# Designing a nanobody against a Pectobacterium Imm53 family immunity protein

Target, an Imm53 family immunity protein from Pectobacterium: MNNEILLYLQSWYLSKCNGEWEHHHGIDISTIDNPGWKVVLTGENGRRSIEMNNDLDESDWVVIKANDGEFKAYGDPEKLNFIFEKLKEWLD

Starting nanobody, numbered sequentially along the chain: QVQLVESGGGLVQAEGSLRLSCLVSGDYDDVFSLGWYRQAPGKQREFVARINDFGKIEYADSVRGRFTISKDNSKKTLYLQMGSLQPEDTAVYYCRLRSESSYWGQGTQVTVSS

Structure prediction before any mutation:
Amino acid sequence: MNNEILLYLQSWYLSKCNGEWEHHHGIDISTIDNPGWKVVLTGENGRRSIEMNNDLDESDWVVIKANDGEFKAYGDPEKLNFIFEKLKEWLD
Amino acid sequence: QVQLVESGGGLVQAEGSLRLSCLVSGDYDDVFSLGWYRQAPGKQREFVARINDFGKIEYADSVRGRFTISKDNSKKTLYLQMGSLQPEDTAVYYCRLRSESSYWGQGTQVTVSS
């Protein structure tokens, strides 16, 4: 199940690599001190915006700020899969 | 370093008003929300009000209708206008910035006398 999103992102990354783009852009996935996840993808263009801020509970929260070229998302420790689903939607 | 500095606390009579300020400075990533919390002696710190980066505002039920949160982005200042104050509002009030990390101020004392 989760293997499909992983393979999707791998194929996307391969499709972007051209000898120049990958020196400036890509995906960063990290844990943060909130606690939670941070996912940032740069190097796109022409994507739709996503603005989501469901930060109403210390244990159940997600923040997504995506524009035409950058996807940036943060979420509590249980939100990684949710964030990846939104990232795939943004990349589709 | 991120710094949050609260001011405007003090002693006020019941039914009075007070305006708290929180000056935000330093180098921080995207803001999720700015908010106010309070802690009365012997109690756990409790949520009072918050405003998120898209402008959505939430209040604790105990202060809804009496307190107003606002911010001035040009001055990097968060405000809490407190009206119809009651003795049970007596607490240390803390400013909080949520981003990748949470940052807290040192607090300002509000004392409401009967």

Every structure and outcome here reflects a computer model's reading of the interface, and none is a laboratory measurement.

## D30→R and S101→R

The binder's D30, in CDR1, forms a salt bridge with target K72 and a hydrogen bond to Y74, while its S101, in CDR3, grazes target D33 and N34. With both changed to arginine, computed binding goes down, and the starting sequence remains the working design. R101 pairs with target D33, but R30 only brushes Y74. A positive charge facing the target's lysines probably costs more than the new pair returns.

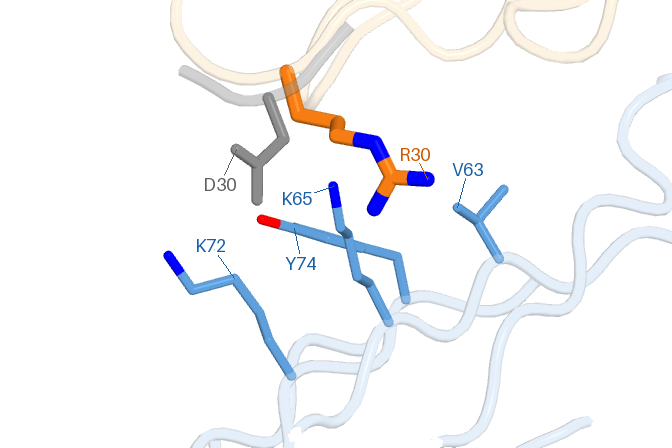
D30→R near target K65, K72 and Y74, with the old side chain gray, the new one orange and target residues blue. Here and below, any dashes link polar atoms that lie close in one sampled model; a bond that most other predictions lack is treated as absent in the text.

## F32→Y and R98→Q

The binder's F32 (CDR1) rests against target W61, V63 and Y74, its backbone hydrogen-bonded to N53. Binder R98 (CDR3) pairs with target D55. This candidate is far inferior by the score and has no reliable binding pose. The added hydroxyl may crowd a hydrophobic patch, and glutamine cannot form a salt bridge.

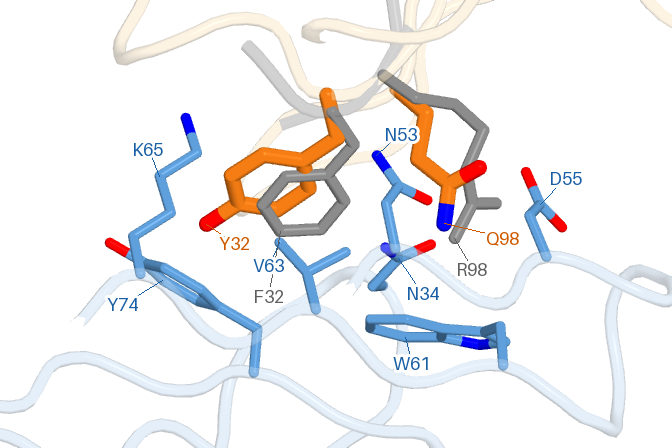
F32→Y and R98→Q with target N53, D55, W61, V63 and Y74.

## D30→Y, V31→W and F32→H

These mutations replace a stretch of CDR1, where D30 contacts target K72 and Y74, V31's backbone bonds to target K65, and F32 covers the hydrophobic patch. The trio is predicted to be very harmful. The model cannot place this binder with confidence, perhaps because it loses an acid, gains bulk and puts a polar ring on the patch.

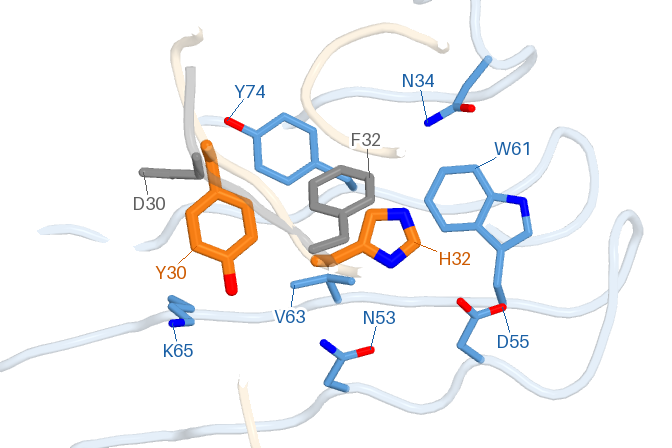
F32→H and D30→Y beside target W61, V63, K65 and Y74.

## K56→Y, R96→N and S101→Y

In the binder, K56 (CDR2) has no consistent target contact, R96 (CDR3) pairs with target E58, and S101 skims target D33 and N34. The candidate is superior by the score and becomes the working design.

Y101 lies against target D33, Y56 grazes target L56, and N96 makes no lasting contact. Binder Y37 now hydrogen-bonds to target E58, R50 meets L56 and F32 reaches D55, while binder V31 and D53 release target K65. Closer packing along the target's loops may explain the gain, though no single mutation can be credited.

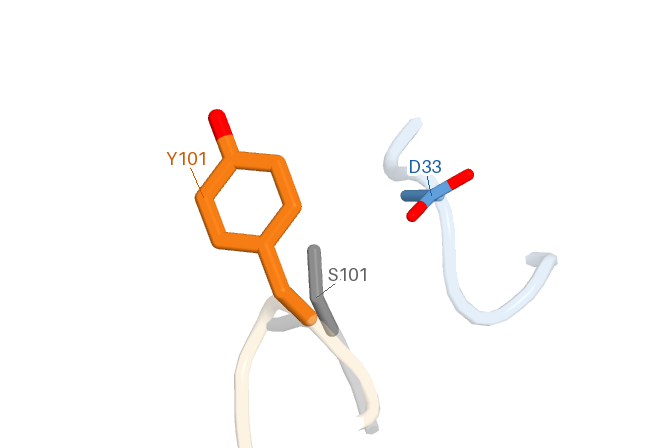
S101→Y next to target D33.

## E58→L and S102→L

The binder's E58 (CDR2) lies against target L56, and its S102 (CDR3) just reaches target N34. Computed binding goes up with the two leucines, and both are carried forward. L58 keeps the contact with L56, and L102 settles against N34, although binder Y101 leaves D33. Leucine plausibly suits a hydrophobic neighbor better than glutamate does, and it removes a negative charge near an acidic target loop.

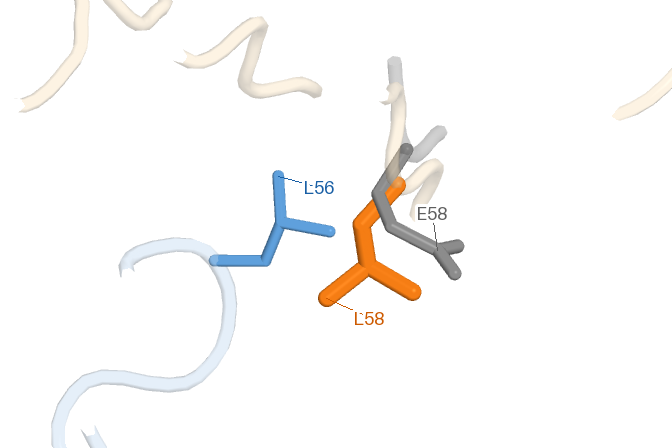
Binder E58→L beside target L56.

## F32→M and R98→V

Binder F32 now touches target D55 as well as W61, V63 and Y74, and binder R98 both leans on D55 and pairs with it. This candidate is expected to be a much weaker binder, and its placement is uncertain. Methionine is hydrophobic but lacks a flat ring, while valine has neither arginine's reach nor its charge. Either could be responsible.

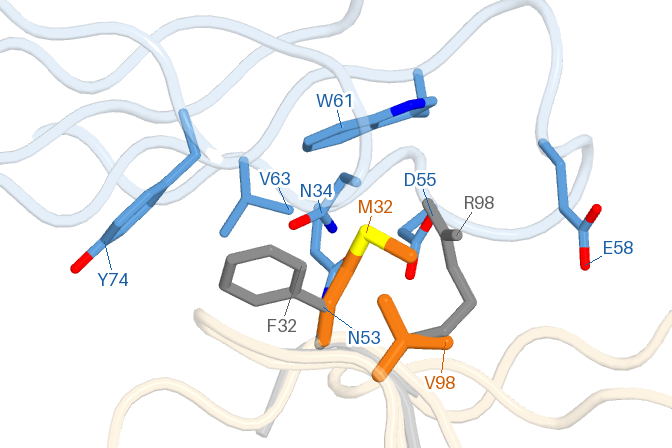
F32→M and R98→V laid onto the earlier design's pose, near target D55, W61, V63 and Y74.

## R50→K and L102→I

The binder's R50 (CDR2) lies along target L56 and forms a salt bridge with target E58; its L102 rests on target N34. Computed binding falls sharply. K50 still touches L56, but it bonds to the backbone of D55 instead of pairing with E58, and I102 keeps the N34 contact. The missing salt bridge is a likely cause, which suggests that charge alone does not replace arginine's geometry.

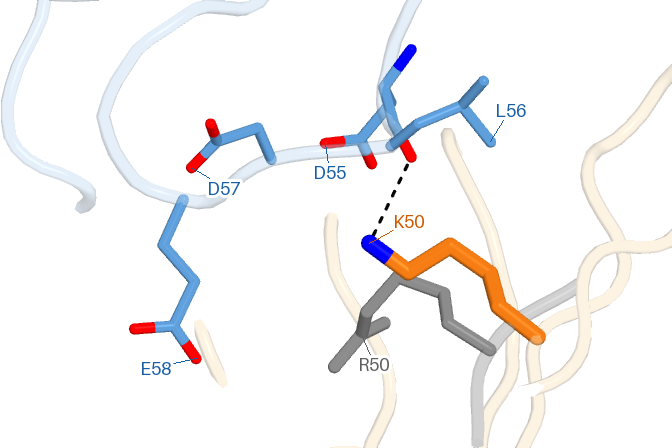
R50→K beside target D55, L56, D57 and E58.

## F32→Y and R98→Y

Tyrosine replaces both binder F32, on the target's W61, V63 and Y74, and binder R98, the partner of target D55. The pair is predicted to be severely harmful, and no dependable pose emerges. As in the earlier F32→Y candidate, the hydroxyl's effect cannot be separated from the loss of arginine.

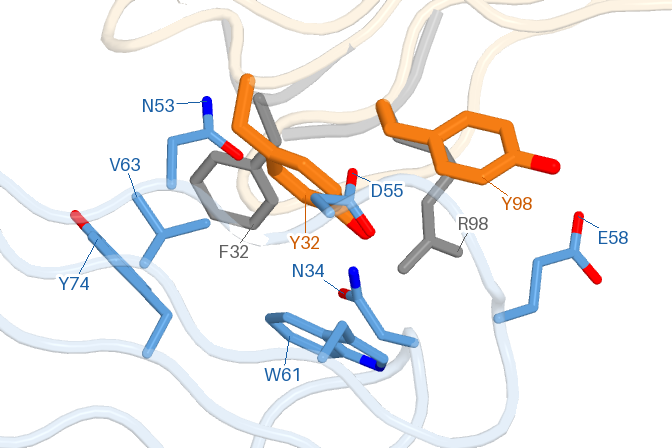
F32→Y and R98→Y laid onto the earlier design's pose, with target D55, W61, V63 and Y74.

## V31→I and F54→P

Binder V31 (CDR1) grazes target N53, and binder F54 (CDR2) spreads across target E51, M52 and N53. The mutations are predicted to be helpful, and both enter the working design. I31 still only grazes N53, and P54 touches N53 alone, so the contacts do not explain the gain. Proline may stiffen CDR2 in a useful shape.

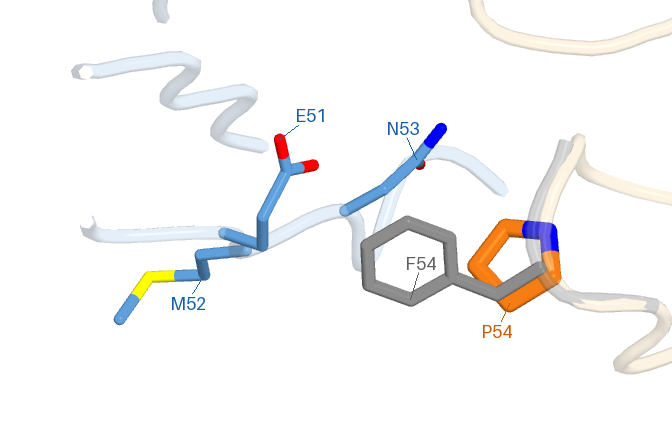
F54→P beside target E51, M52 and N53.

## N52→D and L102→N

The binder's N52 (CDR2) hydrogen-bonds to the backbone of target N53 and touches both N53 and L56. Its L102 sits against target N34. By the score, this candidate is greatly inferior. N102 gains a hydrogen bond to N34, but D52 keeps only the L56 contact, and binder F32 also loses its backbone bond to N53. Aspartate lacks asparagine's hydrogen-bond donor and brings negative charge near target D55, which may loosen this region.

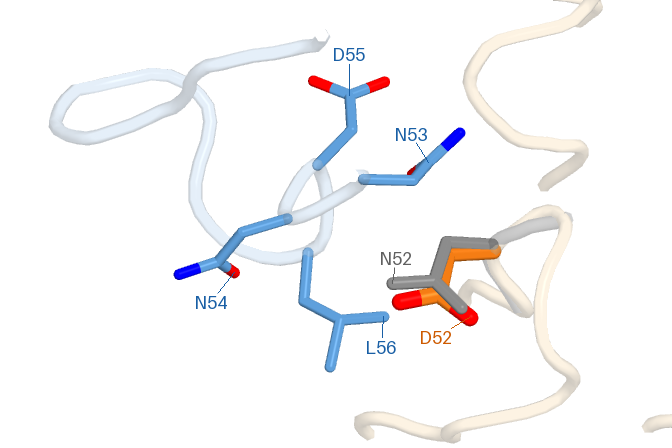
N52→D among target N53, N54, D55 and L56.

## D30→E and Y101→S

In the working design, binder D30 pairs with target K65, and binder Y101 lightly touches target N34. Computed binding drops steeply. E30 preserves the salt bridge, and S101 skims D33 and N34, so little changes locally. Elsewhere, binder R98 picks up N34 and R50 loses its salt bridge with target E58, hinting at a costly shift in the interface.

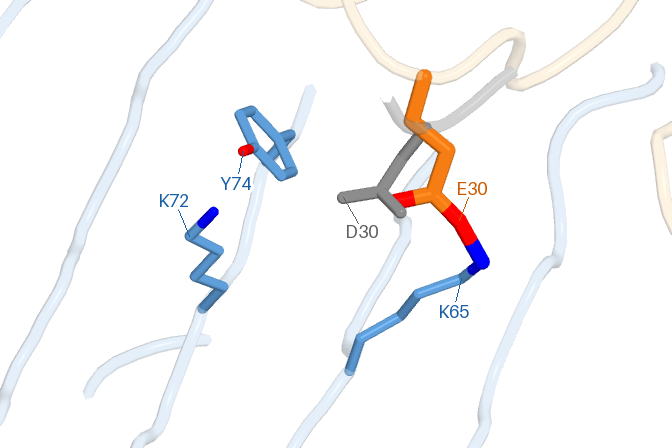
D30→E near target K65, K72 and Y74.

## L58→H and L102→M

The binder's L58 and L102 rest on target L56 and N34, respectively. A much weaker binder is expected from this pair of mutations. H58 stays on L56, M102 hardly reaches N34, and binder R50 again loses its salt bridge with target E58. The leucines may provide a fit that a polar ring and a flexible chain do not reproduce.

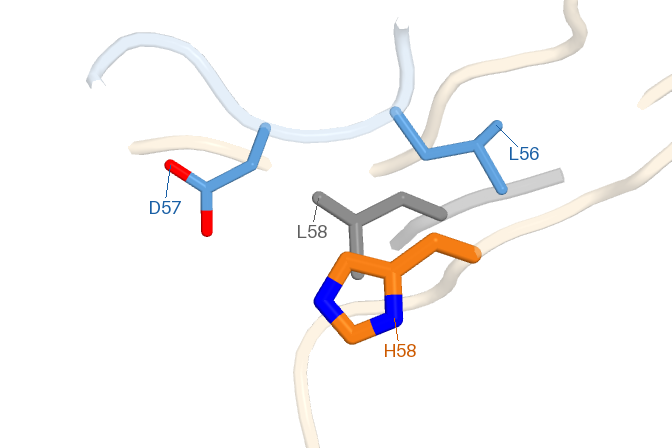
L58→H beside target L56 and D57.

## I31→L and P54→F

Both binder residues lie by target N53, I31 at a graze and P54 in firmer contact. The candidate proves far inferior by the score, with no trustworthy pose. Earlier designs dock with F54, so phenylalanine alone is an unlikely explanation. Leucine at 31, which lacks the β-branch of valine and isoleucine, or the combination may be at fault.

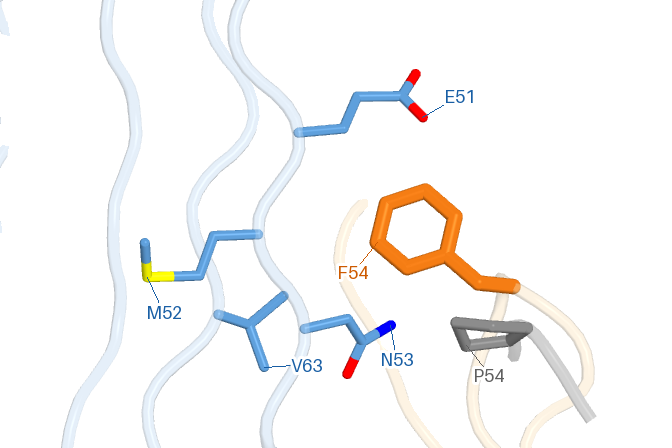
P54→F near target E51, M52, N53 and V63.

## N52→M and R98→Y

Binder N52 bonds to the backbone of target N53, and binder R98 pairs with target D55. Replacing them is predicted to do great harm, and the model finds no convincing arrangement. Methionine cannot donate that hydrogen bond and tyrosine cannot supply the charge, so two polar anchors probably go at once.

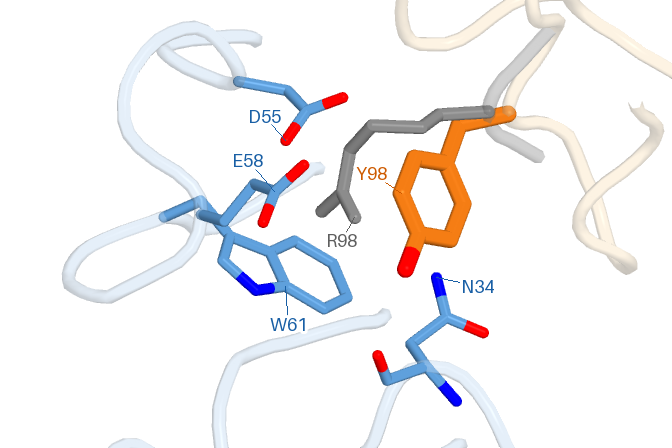
R98→Y laid onto the earlier design's pose, with target N34, D55, E58 and W61.

## N52→H and D53→E

In CDR2, N52 touches target N53 and L56, while the binder's own D53 only brushes target N53. Computed binding goes down by a wide margin, and the pose is unresolved. Histidine can donate a hydrogen bond, but its ring may not fit where the small amide does. The longer acid could also contribute.

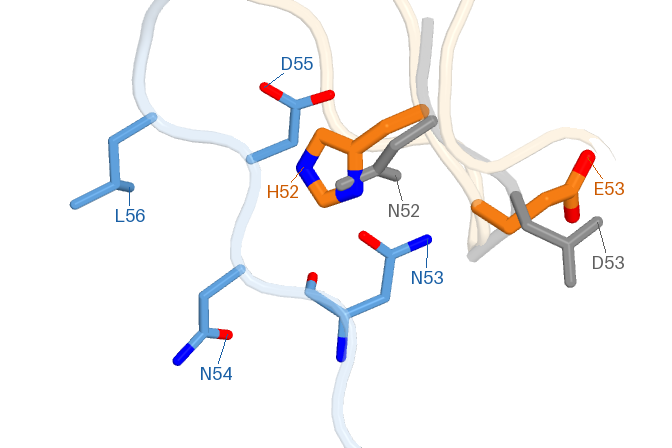
N52→H and D53→E near target N53, N54, D55 and L56.

## S99→T and E100→D

In CDR3, S99 makes a backbone hydrogen bond to target N34, and E100 lies against target K38 and Y74, forming a salt bridge with K38. This candidate is expected to bind far more weakly. Both polar interactions survive, as does the Y74 contact, but D100 no longer packs against K38. The shorter side chain may fit less snugly, though the contacts explain little of so large a drop.

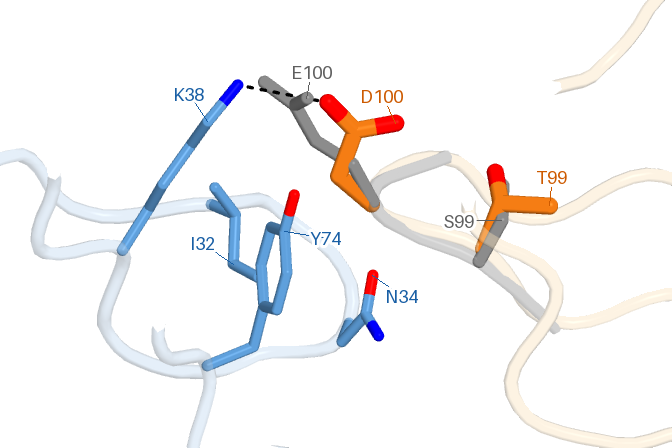
E100→D and S99→T with target I32, N34, K38 and Y74.

## D53→N and R98→H

The binder's D53 is in glancing contact with target N53, and its R98 pairs with target D55. The result is inferior by the score. The new asparagine makes the same light contact, while H98 hydrogen-bonds to target N34 and D55 and touches W61. These bonds apparently do not make up for two lost salt bridges, the one at position 98 and the one from binder R50 to target E58.

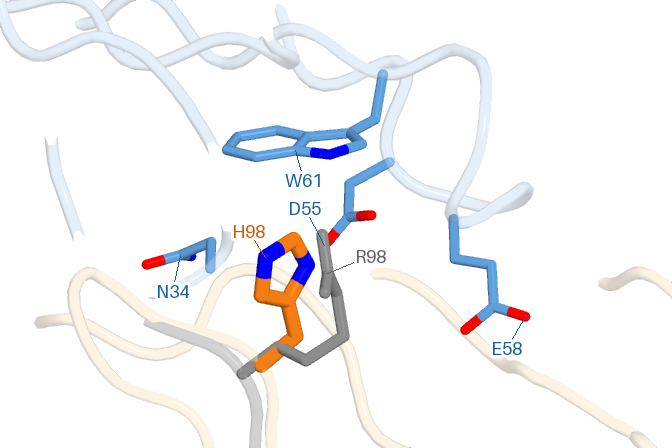
R98→H among target N34, D55, E58 and W61.

## P54→H and R98→L

Binder P54 rests on target N53, and binder R98 holds target D55. These mutations are predicted to be highly harmful, leaving no credible pose. Leucine offers the aspartate no polar partner, and histidine gives up any rigidity that proline provides.

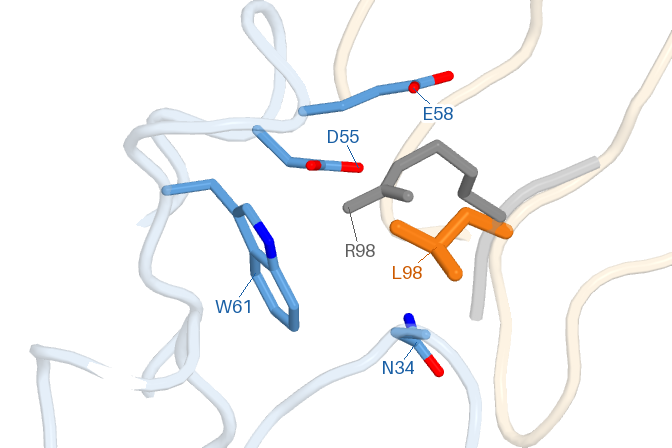
R98→L laid onto the earlier design's pose, beside target N34, D55, E58 and W61.

## S33→K, R98→K and Y101→H

The binder's S33 (CDR1) and R98 both engage target D55, through a hydrogen bond and a salt bridge, while Y101 grazes target N34. Computed binding plunges, and the binder cannot be placed reliably. Although K98 keeps the charge, a long lysine replacing the small serine may crowd the space around D55.

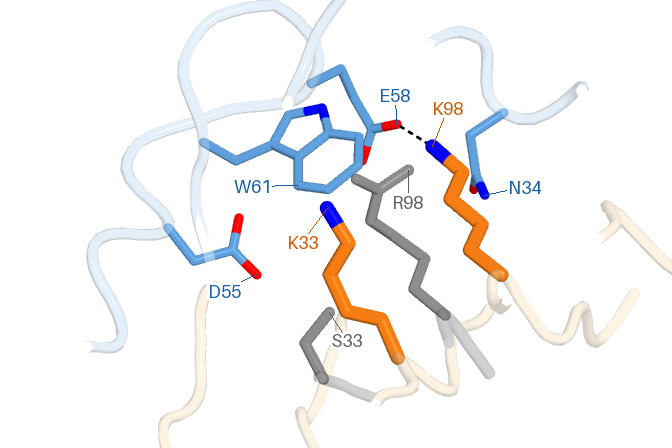
R98→K and S33→K near target N34, D55, E58 and W61.

## The resulting design

The best design overall carries V31→I, F54→P, K56→Y, E58→L, R96→N, S101→Y and S102→L. It is far superior to the start by the score, and its interface is predicted with confidence.

Final sequence: QVQLVESGGGLVQAEGSLRLSCLVSGDYDDIFSLGWYRQAPGKQREFVARINDPGYILYADSVRGRFTISKDNSKKTLYLQMGSLQPEDTAVYYCNLRSEYLYWGQGTQVTVSS

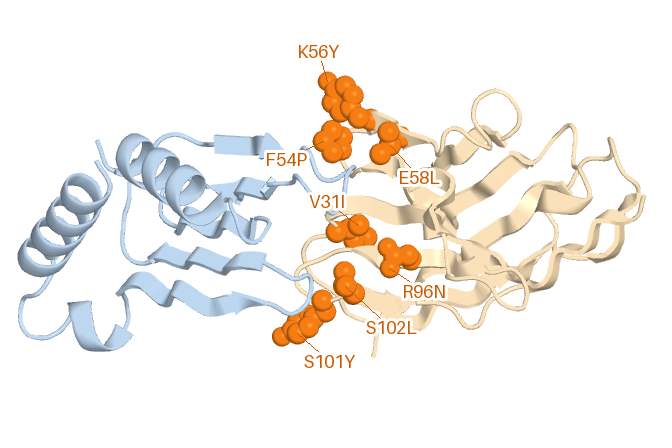
The whole final complex, with the target pale blue, the binder pale orange and side chains that differ from the start as orange spheres.

## What this target wants

The predictions favor phenylalanine at binder position 32, covering target W61, V63 and Y74. Along the target's loop from N53 to E58, they favor arginine at 98 and serine at 33 for D55, arginine at 50 and framework tyrosine at 37 for E58, and asparagine at 52 for the N53 backbone. Every candidate that replaces F32, N52 or R98 fares worse, although each also carries other mutations.

The target's lysines are best met by acids, with aspartate at binder position 30 for K65 and glutamate at 100 for K38. Leucines at binder positions 58 and 102 suit target L56 and N34, and the backbone of binder S99 also holds N34. Isoleucine at 31, proline at 54, tyrosines at 56 and 101 and asparagine at 96 belong to favored combinations, but their individual value is unknown.

The predictions argue against a positive charge at binder position 30, bulkier residues at 33 or 52, and changes that break the salt bridge between binder R50 and target E58. Even conservative swaps, such as arginine to lysine or glutamate to aspartate, appear in candidates with large computed losses, so side-chain length and shape seem to matter alongside charge.